# Shaping a minibinder for RecQ-mediated genome instability protein 2

The target was human RecQ-mediated genome instability protein 2: AAAADSFSGGPAGVRLPRSPPLKVLAEQLRRDAEGGPGAWRLSRAAAGRGPLDLAAVWMQGRVVMADRGEARLRDPSGDFSVRGLERVPRGRPCLVPGKYVMVMGVVQACSPEPCLQAVKMTDLSDNPIHESMWELEVEDLHRNIP

The starting binder was: SMEEFEKEFQKLVEQFFEVKDKDEKKAKRILKEMAELSNKEVPSPLTRLTLLEYVEFLLDDAFPQ

Here is the predicted structure of the unmutated complex.
């Protein structure tokens, strides 16, 4: 796993999620998310299981387009956008098309295209195994949460 | 069980947030306990990775090097 990146000099606020973020794919947010701001949940009804809270999420993707503090990323299932990167420590080096990144963020919207407010972004480009394992990591986590 | 693990893990998270701004040594001990619990009680290697990534995130954010 990539080392967590650190530190914001911005105003004090709760950036730290109080539970492990859920790993998700873009299409899962687009098709399976329900609720709304402050109360997003991810449905698992097709598997006969209760929904998962979407307080904070981890997503990975390749940078398709970036401008200022925003980026569009692409994972195996689809595209999602990320905002607020100007306030994320070391987010600027990740804003290069072609880089593969991991984002911790708060879900802002789920359709027609998922959108996150970034809390942290990490460049994973140096080791291609991250990208090859991502779908398995998402699937495994969802299976192992009661 | 994973349900029992989740309850115990969340107790540690709550304790961490209670002390992180007050007692760095205790906060780091709690993070170590969270990692040890994850390694001991979570059978899935990929789920353990996710939990350890969360612990690492908390450490780096609270006590950046």
């Amino acid at each position: 796993a990539a080392a967590a990146d650190s530190f914001s000099g911005g105003p004090a606020g709760v950036r730290l999620p109080r539970s492990p973020p859920l790993k998700v794919l873009a299409e899962q947010l687009r098709r399976d998310a329900e609720g709304g701001p402050g109360a997003w949940r991810l449905s698992r009804a097709a598997a006969g299981r209760g929904p998962l809270d979407l307080a904070a999420v981890w997503m990975q993707g390749r940078v398709v387009m970036a401008d200022r503090g925003e980026a569009r990323l692409r994972d195996p299932s689809g595209d999602f956008s990320v905002r607020g990167l100007e306030r994320v420590p070391r987010g600027r080096p990740c804003l290069v098309p072609g880089k593969y990144v991991m984002v911790m963020g708060v879900v802002q919207a789920c359709s027609p295209e998922p959108c996150l407010q970034a809390v942290k972004m990490t460049d994973l480009s140096d080791n291609p195994i991250h990208e090859s394992m991502w779908e398995l990591e998402v699937e495994d986590l969802h299976r192992n949460i009661p | 069980s994973m349900e029992e693990f989740e309850k115990e893990f969340q107790k540690l998270v709550e304790q961490f947030f209670e002390v992180k701004d007050k007692d760095e040594k205790k906060a780091k001990r709690i993070l170590k306990e969270m990692a040890e619990l994850s390694n001991k009680e979570v059978p899935s290697p990929l789920t353990r990775l996710t939990l350890l990534e969360y612990v690492e995130f908390l450490l780096d954010d609270a006590f950046p090097q």

All structures and binding effects here are computed predictions that only experiments could confirm.

## The binder's third helix and target Leu16

The first trial combined M2E/F57V/D61L. Binder Met2 had grazed target Asn144, Phe57 had rested against target Leu16, Pro17, Met104 and Lys120, and Asp61 had touched Leu16. The design ranked better and became the parent. In a shifted pose, Glu2 left the interface, Val57 traded target Leu16 for Trp58, and Leu61 covered target Val14 and Leu16. Leucine may have suited that greasy patch better than a short acid.

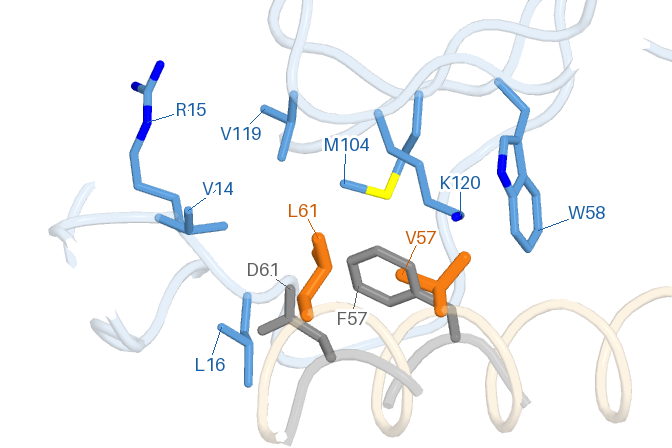
F57V/D61L near target Val14, Leu16, Trp58 and Met104, with old side chains gray, new ones orange and target residues blue. These views use one predicted model apiece and draw its polar contacts as dashes; only those that persist from model to model count as bonds in the text.

Next came E2M/E6Q/E53Q/L61E. Binder Glu2 and Glu6 had no steady partners, Glu53 paired with target Lys23 near the like-charged Glu137, and Leu61 lay on the greasy patch. The set was predicted to strengthen binding and was carried forward. Gln53 hydrogen-bonded to Lys23, presumably with less repulsion, while Glu61 formed salt bridges with target Arg15 and Lys120. Met2 met target Pro146.

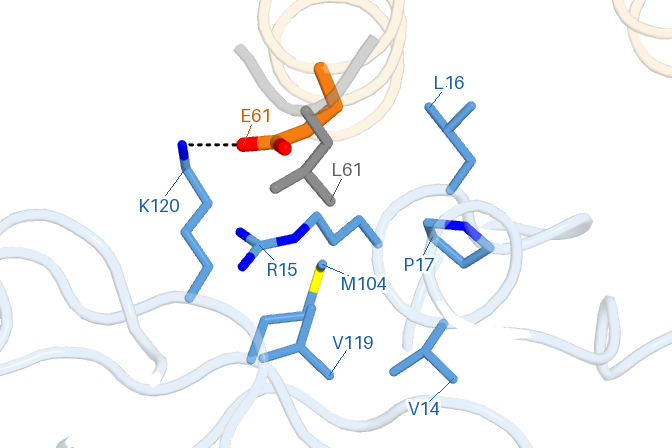
L61E beside target Arg15, Leu16 and Lys120.

K20L/T50M/E61V replaced that bridging glutamate, along with Lys20, which touched target Leu16, and Thr50, which hydrogen-bonded to target Lys23 beside Trp58 and Leu141. It came out behind in the prediction. Leu20 reached target Pro11, and Met50 and Val61 added nonpolar contacts, but these probably failed to repay the lost hydrogen bond and salt bridges.

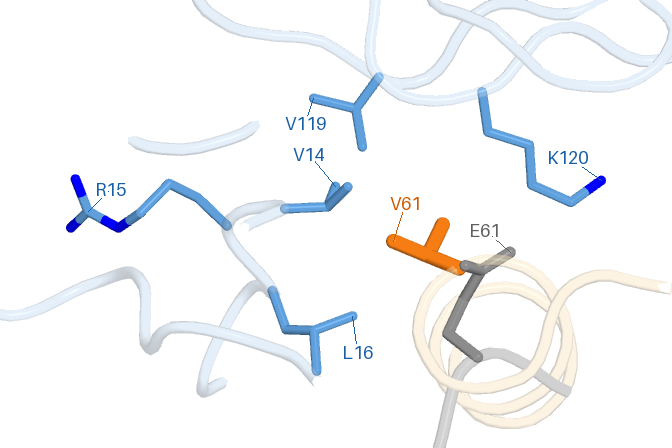
E61V among target Val14, Arg15, Leu16 and Lys120.

Q53E/V57F/E61D restored starting residues where the parent touched target Lys23, Met104 and the Arg15 and Lys120 pair, respectively. This was expected to reduce affinity. Phe57 made broader contact, but Glu53 again sat near target Glu137, and Asp61 lacked the salt bridges, perhaps being too short to make them.

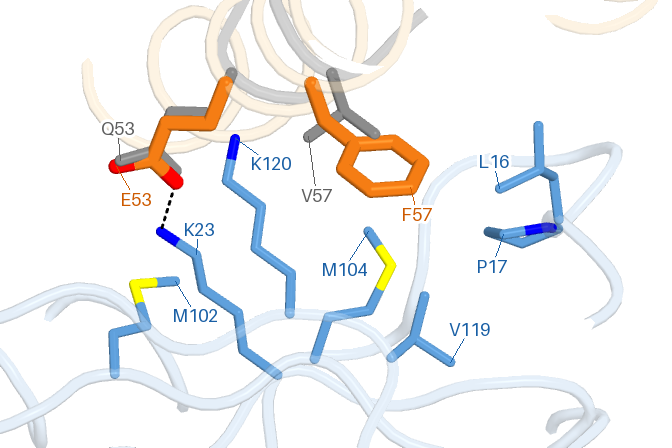
V57F/Q53E with target Leu16, Lys23 and Met104.

## The edge at target Ile145 and Pro146

Before Q6Y/K25E/L51F/E61N, binder Gln6 skimmed target Ile145 and Pro146, Lys25 had no partner, Leu51 leaned on target Pro20, and Glu61 held its salt bridges. The variant ranked about level, so the parent stayed. Tyr6 and Phe51 both settled against Ile145, while Asn61 bonded to the backbone of target Arg15. Extra packing may have offset the missing charge.

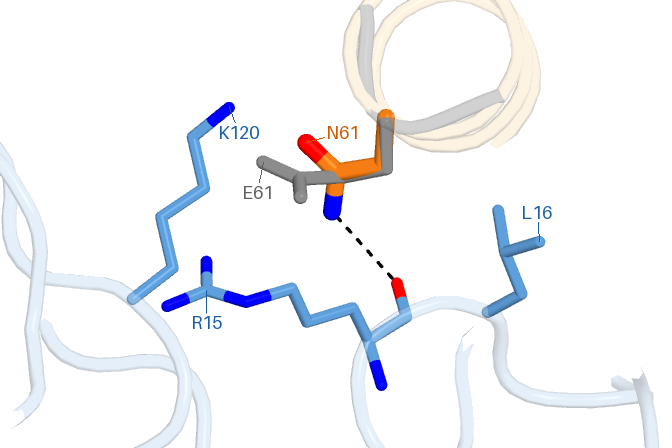
E61N beside target Arg15, Leu16 and Lys120.

In E3K/Q6E/E56Q, the outgoing Glu3 had touched target Pro146, Gln6 had brushed it, and Glu56 had no lasting contact. Predicted binding was essentially unchanged, and the mutations were dropped. Glu6 took up the Pro146 contact as Lys3 loosened it, suggesting a tolerant edge.

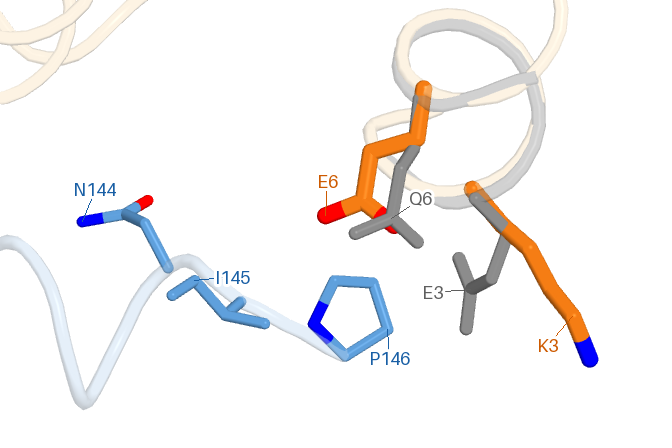
Q6E/E3K near target Asn144, Ile145 and Pro146.

## The center around target Lys23 and Trp58

T50D/V57W/E61D altered the threonine nestled among target Lys23, Trp58 and Leu141, the valine on target Met104, and the bridging glutamate. It ranked far worse. Asp50 gained a salt bridge to Lys23 but lost both hydrophobic neighbors, Trp57 spread more widely, and Asp61 again lacked salt bridges. A charge at position 50 may be costly in such partly nonpolar surroundings.

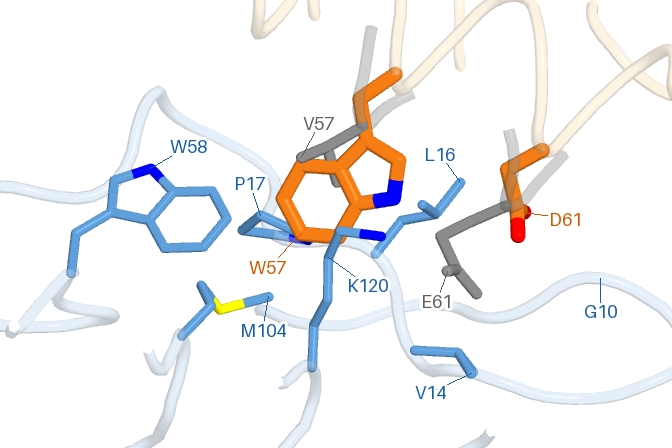
V57W/E61D with target Leu16, Trp58, Met104 and Lys120.

The next trial was Q6L/Y54Q/L58Y. Binder Tyr54 had lain along the target's Pro17 to Pro21 loop, hydrogen-bonding to its backbone, while Gln6 and Leu58 made only glancing contacts. The mutations were predicted to weaken binding greatly. Gln54 lost those bonds and much of the packing. Although Tyr58 bonded to the Pro17 backbone, it apparently could not replace an aromatic ring seated against the prolines.

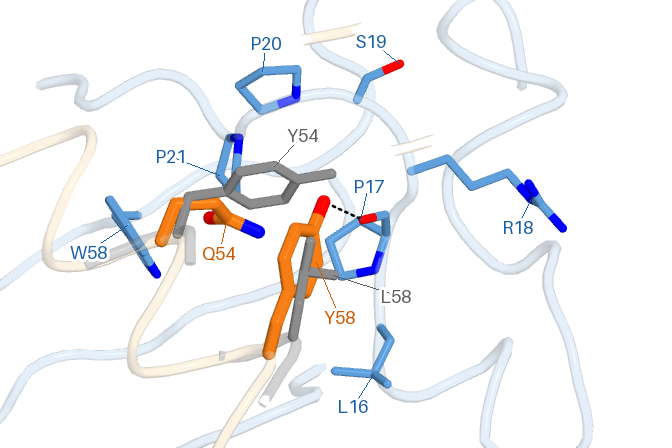
Y54Q/L58Y along target Pro17, Ser19, Pro20 and Pro21.

F17D/S44K/T47V/T50A removed Phe17 from target Leu16, Pro17 and Arg18, along with the hydroxyls linking Ser44 and Thr47 to target Asp140, and Thr50 to target Lys23. It fell far behind in the prediction. No reliable binding mode emerged, so there were no new contacts to interpret.

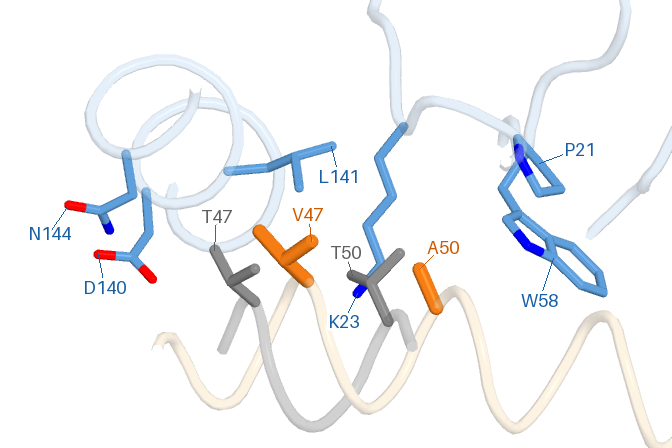
T50A/T47V with target Lys23, Trp58, Asp140 and Asn144.

Q6M/E36D/V57F changed the lightly engaged Gln6, the unengaged Glu36, and Val57 on target Met104. Expected affinity held steady, and the parent remained. Phe57 additionally reached target Leu16, Pro17 and Lys120 without evident benefit. This suggested that the earlier Q53E/V57F/E61D setback came mainly from its acidic substitutions.

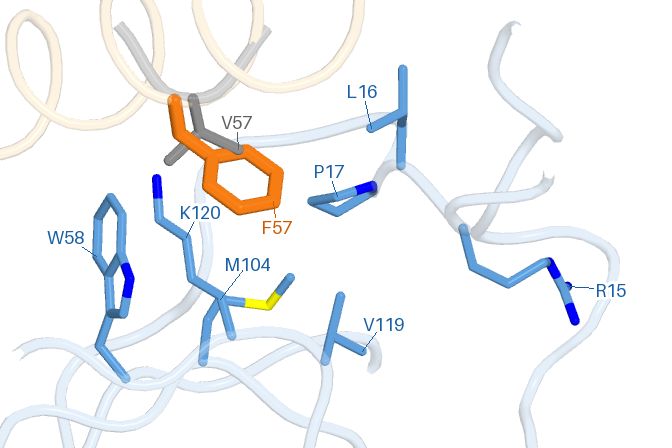
V57F against target Leu16, Pro17, Met104 and Lys120.

## The binder's loop and third helix near target Asp140

S44A/T50S/E61N changed residues bonded to target Asp140, Lys23 and the Arg15 and Lys120 pair, respectively. A large drop in affinity was predicted. The pose shifted, Ala44 only brushed Asp140, Ser50 lost Lys23 and target Leu141, and Asn61 made no salt bridges. Threonine's methyl group may help seat position 50, though this trial did not isolate it.

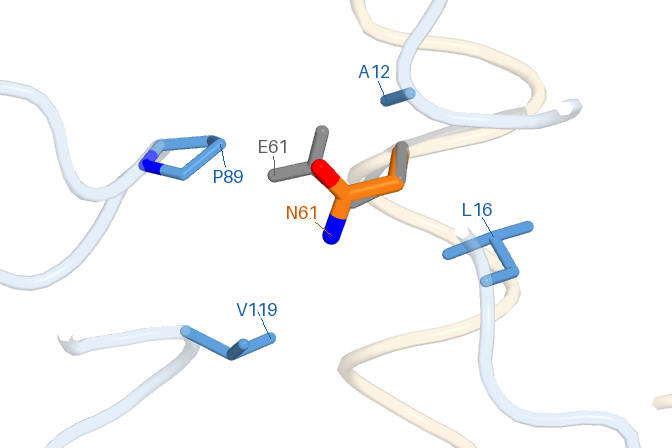
E61N near target Ala12 and Leu16, with the old binder overlaid on the new pose.

With S44H/Q53E/Y54D, the outgoing residues had hydrogen-bonded to target Asp140, Lys23 and the proline-rich loop. The design ranked far worse and could not be placed reliably on the target. Losing Tyr54 was a plausible cause, consistent with the trial containing Y54Q.

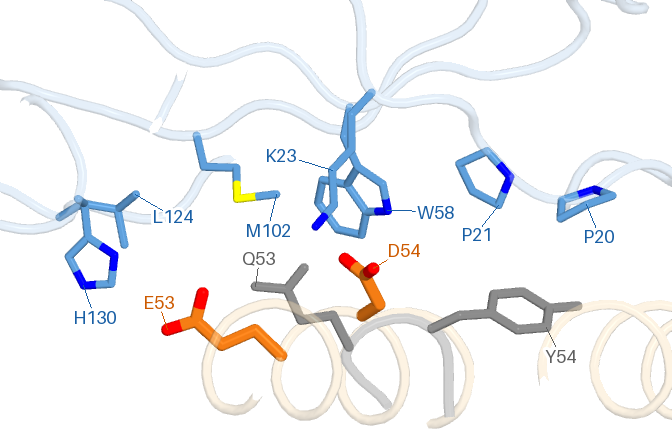
Y54D/Q53E with target Pro20, Pro21, Lys23 and Trp58.

E3R/S44A/L51F replaced Glu3 on target Pro146, Ser44 on target Asp140, and Leu51 on target Pro20. It came out slightly ahead in the prediction and became the parent. Arg3 kept the Pro146 contact, and the larger Phe51 spanned Pro20 and target Ile145, possibly supplying the gain. The Ser44 hydrogen bond appeared dispensable, which pointed further toward T50S as the liability in S44A/T50S/E61N.

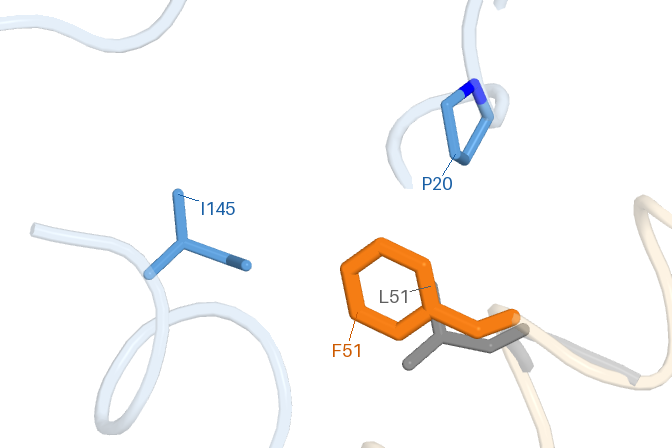
L51F with target Pro20 and Ile145.

F17D/L46K/T50E changed Phe17 on target Ser8, Leu16 and Arg18, Leu46 on target Met133, Leu136, Glu137 and Asp140, and the central Thr50. Binding was predicted to weaken sharply. In a shifted pose, Asp17, Lys46 and Glu50 formed salt bridges with target Arg18, Glu137 and Lys23, respectively. However, Lys46 and Glu50 also approached like charges, and the lost hydrophobic packing probably outweighed the new pairings.

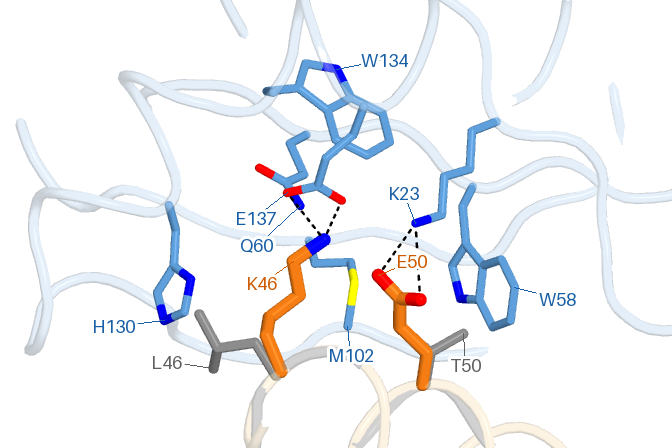
L46K/T50E near target Lys23, Trp58, His130 and Glu137, with the old binder overlaid on the new pose.

## The rims at target Leu16 and Pro146

R3W/F16W/E61Y replaced Arg3 on target Pro146, the unengaged Phe16, and Glu61 on target Leu16 and Lys120. It ranked alongside the parent and was not kept. Trp3 scarcely reached Pro146, while Trp16 and Tyr61 both contacted Leu16. Binder Asp60 picked up salt bridges to target Arg90 and Lys120, perhaps compensating for Glu61.

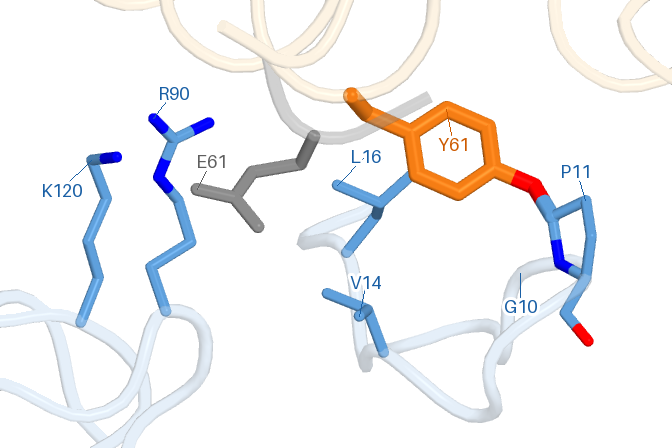
E61Y near target Gly10, Pro11, Leu16 and Lys120.

Of the residues changed by R3K/E33Q/S38A, only Arg3 had a steady target partner, Pro146. The prediction hardly moved, and the parent stood. Lys3 kept that contact, as a similarly long side chain might, and the second-helix residues Gln33 and Ala38 stayed unengaged.

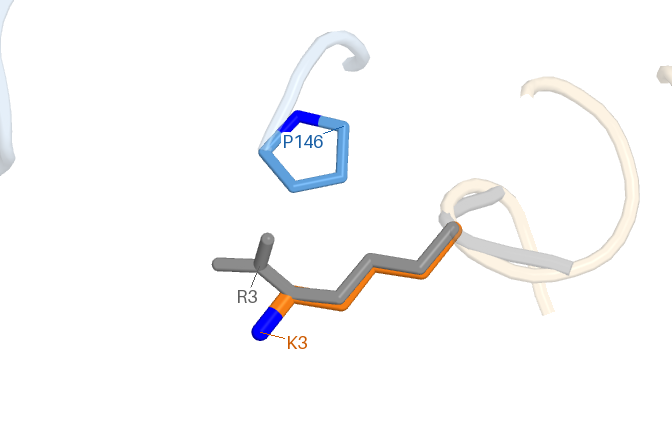
R3K beside target Pro146.

## The whole interface

The best design came from the E3R/S44A/L51F trial and ranked far better than the start: SMREFQKEFQKLVEQFFEVKDKDEKKAKRILKEMAELSNKEVPAPLTRLTFLQYVEVLLDEAFPQ

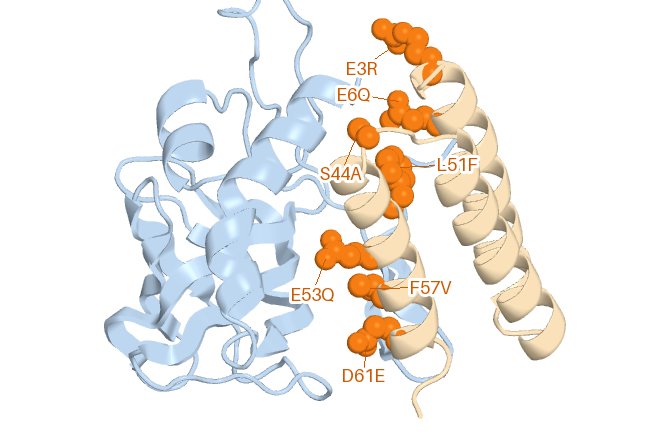
The final complex, with the target pale blue, the binder pale orange and side chains that differ from the start as orange spheres.

Because mutations came in groups, preferences at single positions remained inferences. The predictions favored a core on the binder's third helix: hydrophobic Leu46 against target Met133 and Leu136, Thr47 hydrogen-bonding to target Asp140 and Asn144, Thr50 fitting among target Lys23, Trp58 and Leu141, and Tyr54 bonding to the proline-rich loop. From the first helix, aromatic Phe17 covered target Leu16 and Arg18.

Around that core, they favored neutral Gln53 near target Glu137, an acid long enough to reach target Lys120 from position 61, and perhaps phenylalanine at 51. Asparagine and tyrosine were tolerated at 61 in some combinations, position 57 accepted valine or phenylalanine, and positions 3 and 6 were forgiving. The changes to avoid were replacing Thr50 or Tyr54 and trading the hydrophobic contacts of Phe17 and Leu46 for charges, even when new salt bridges formed.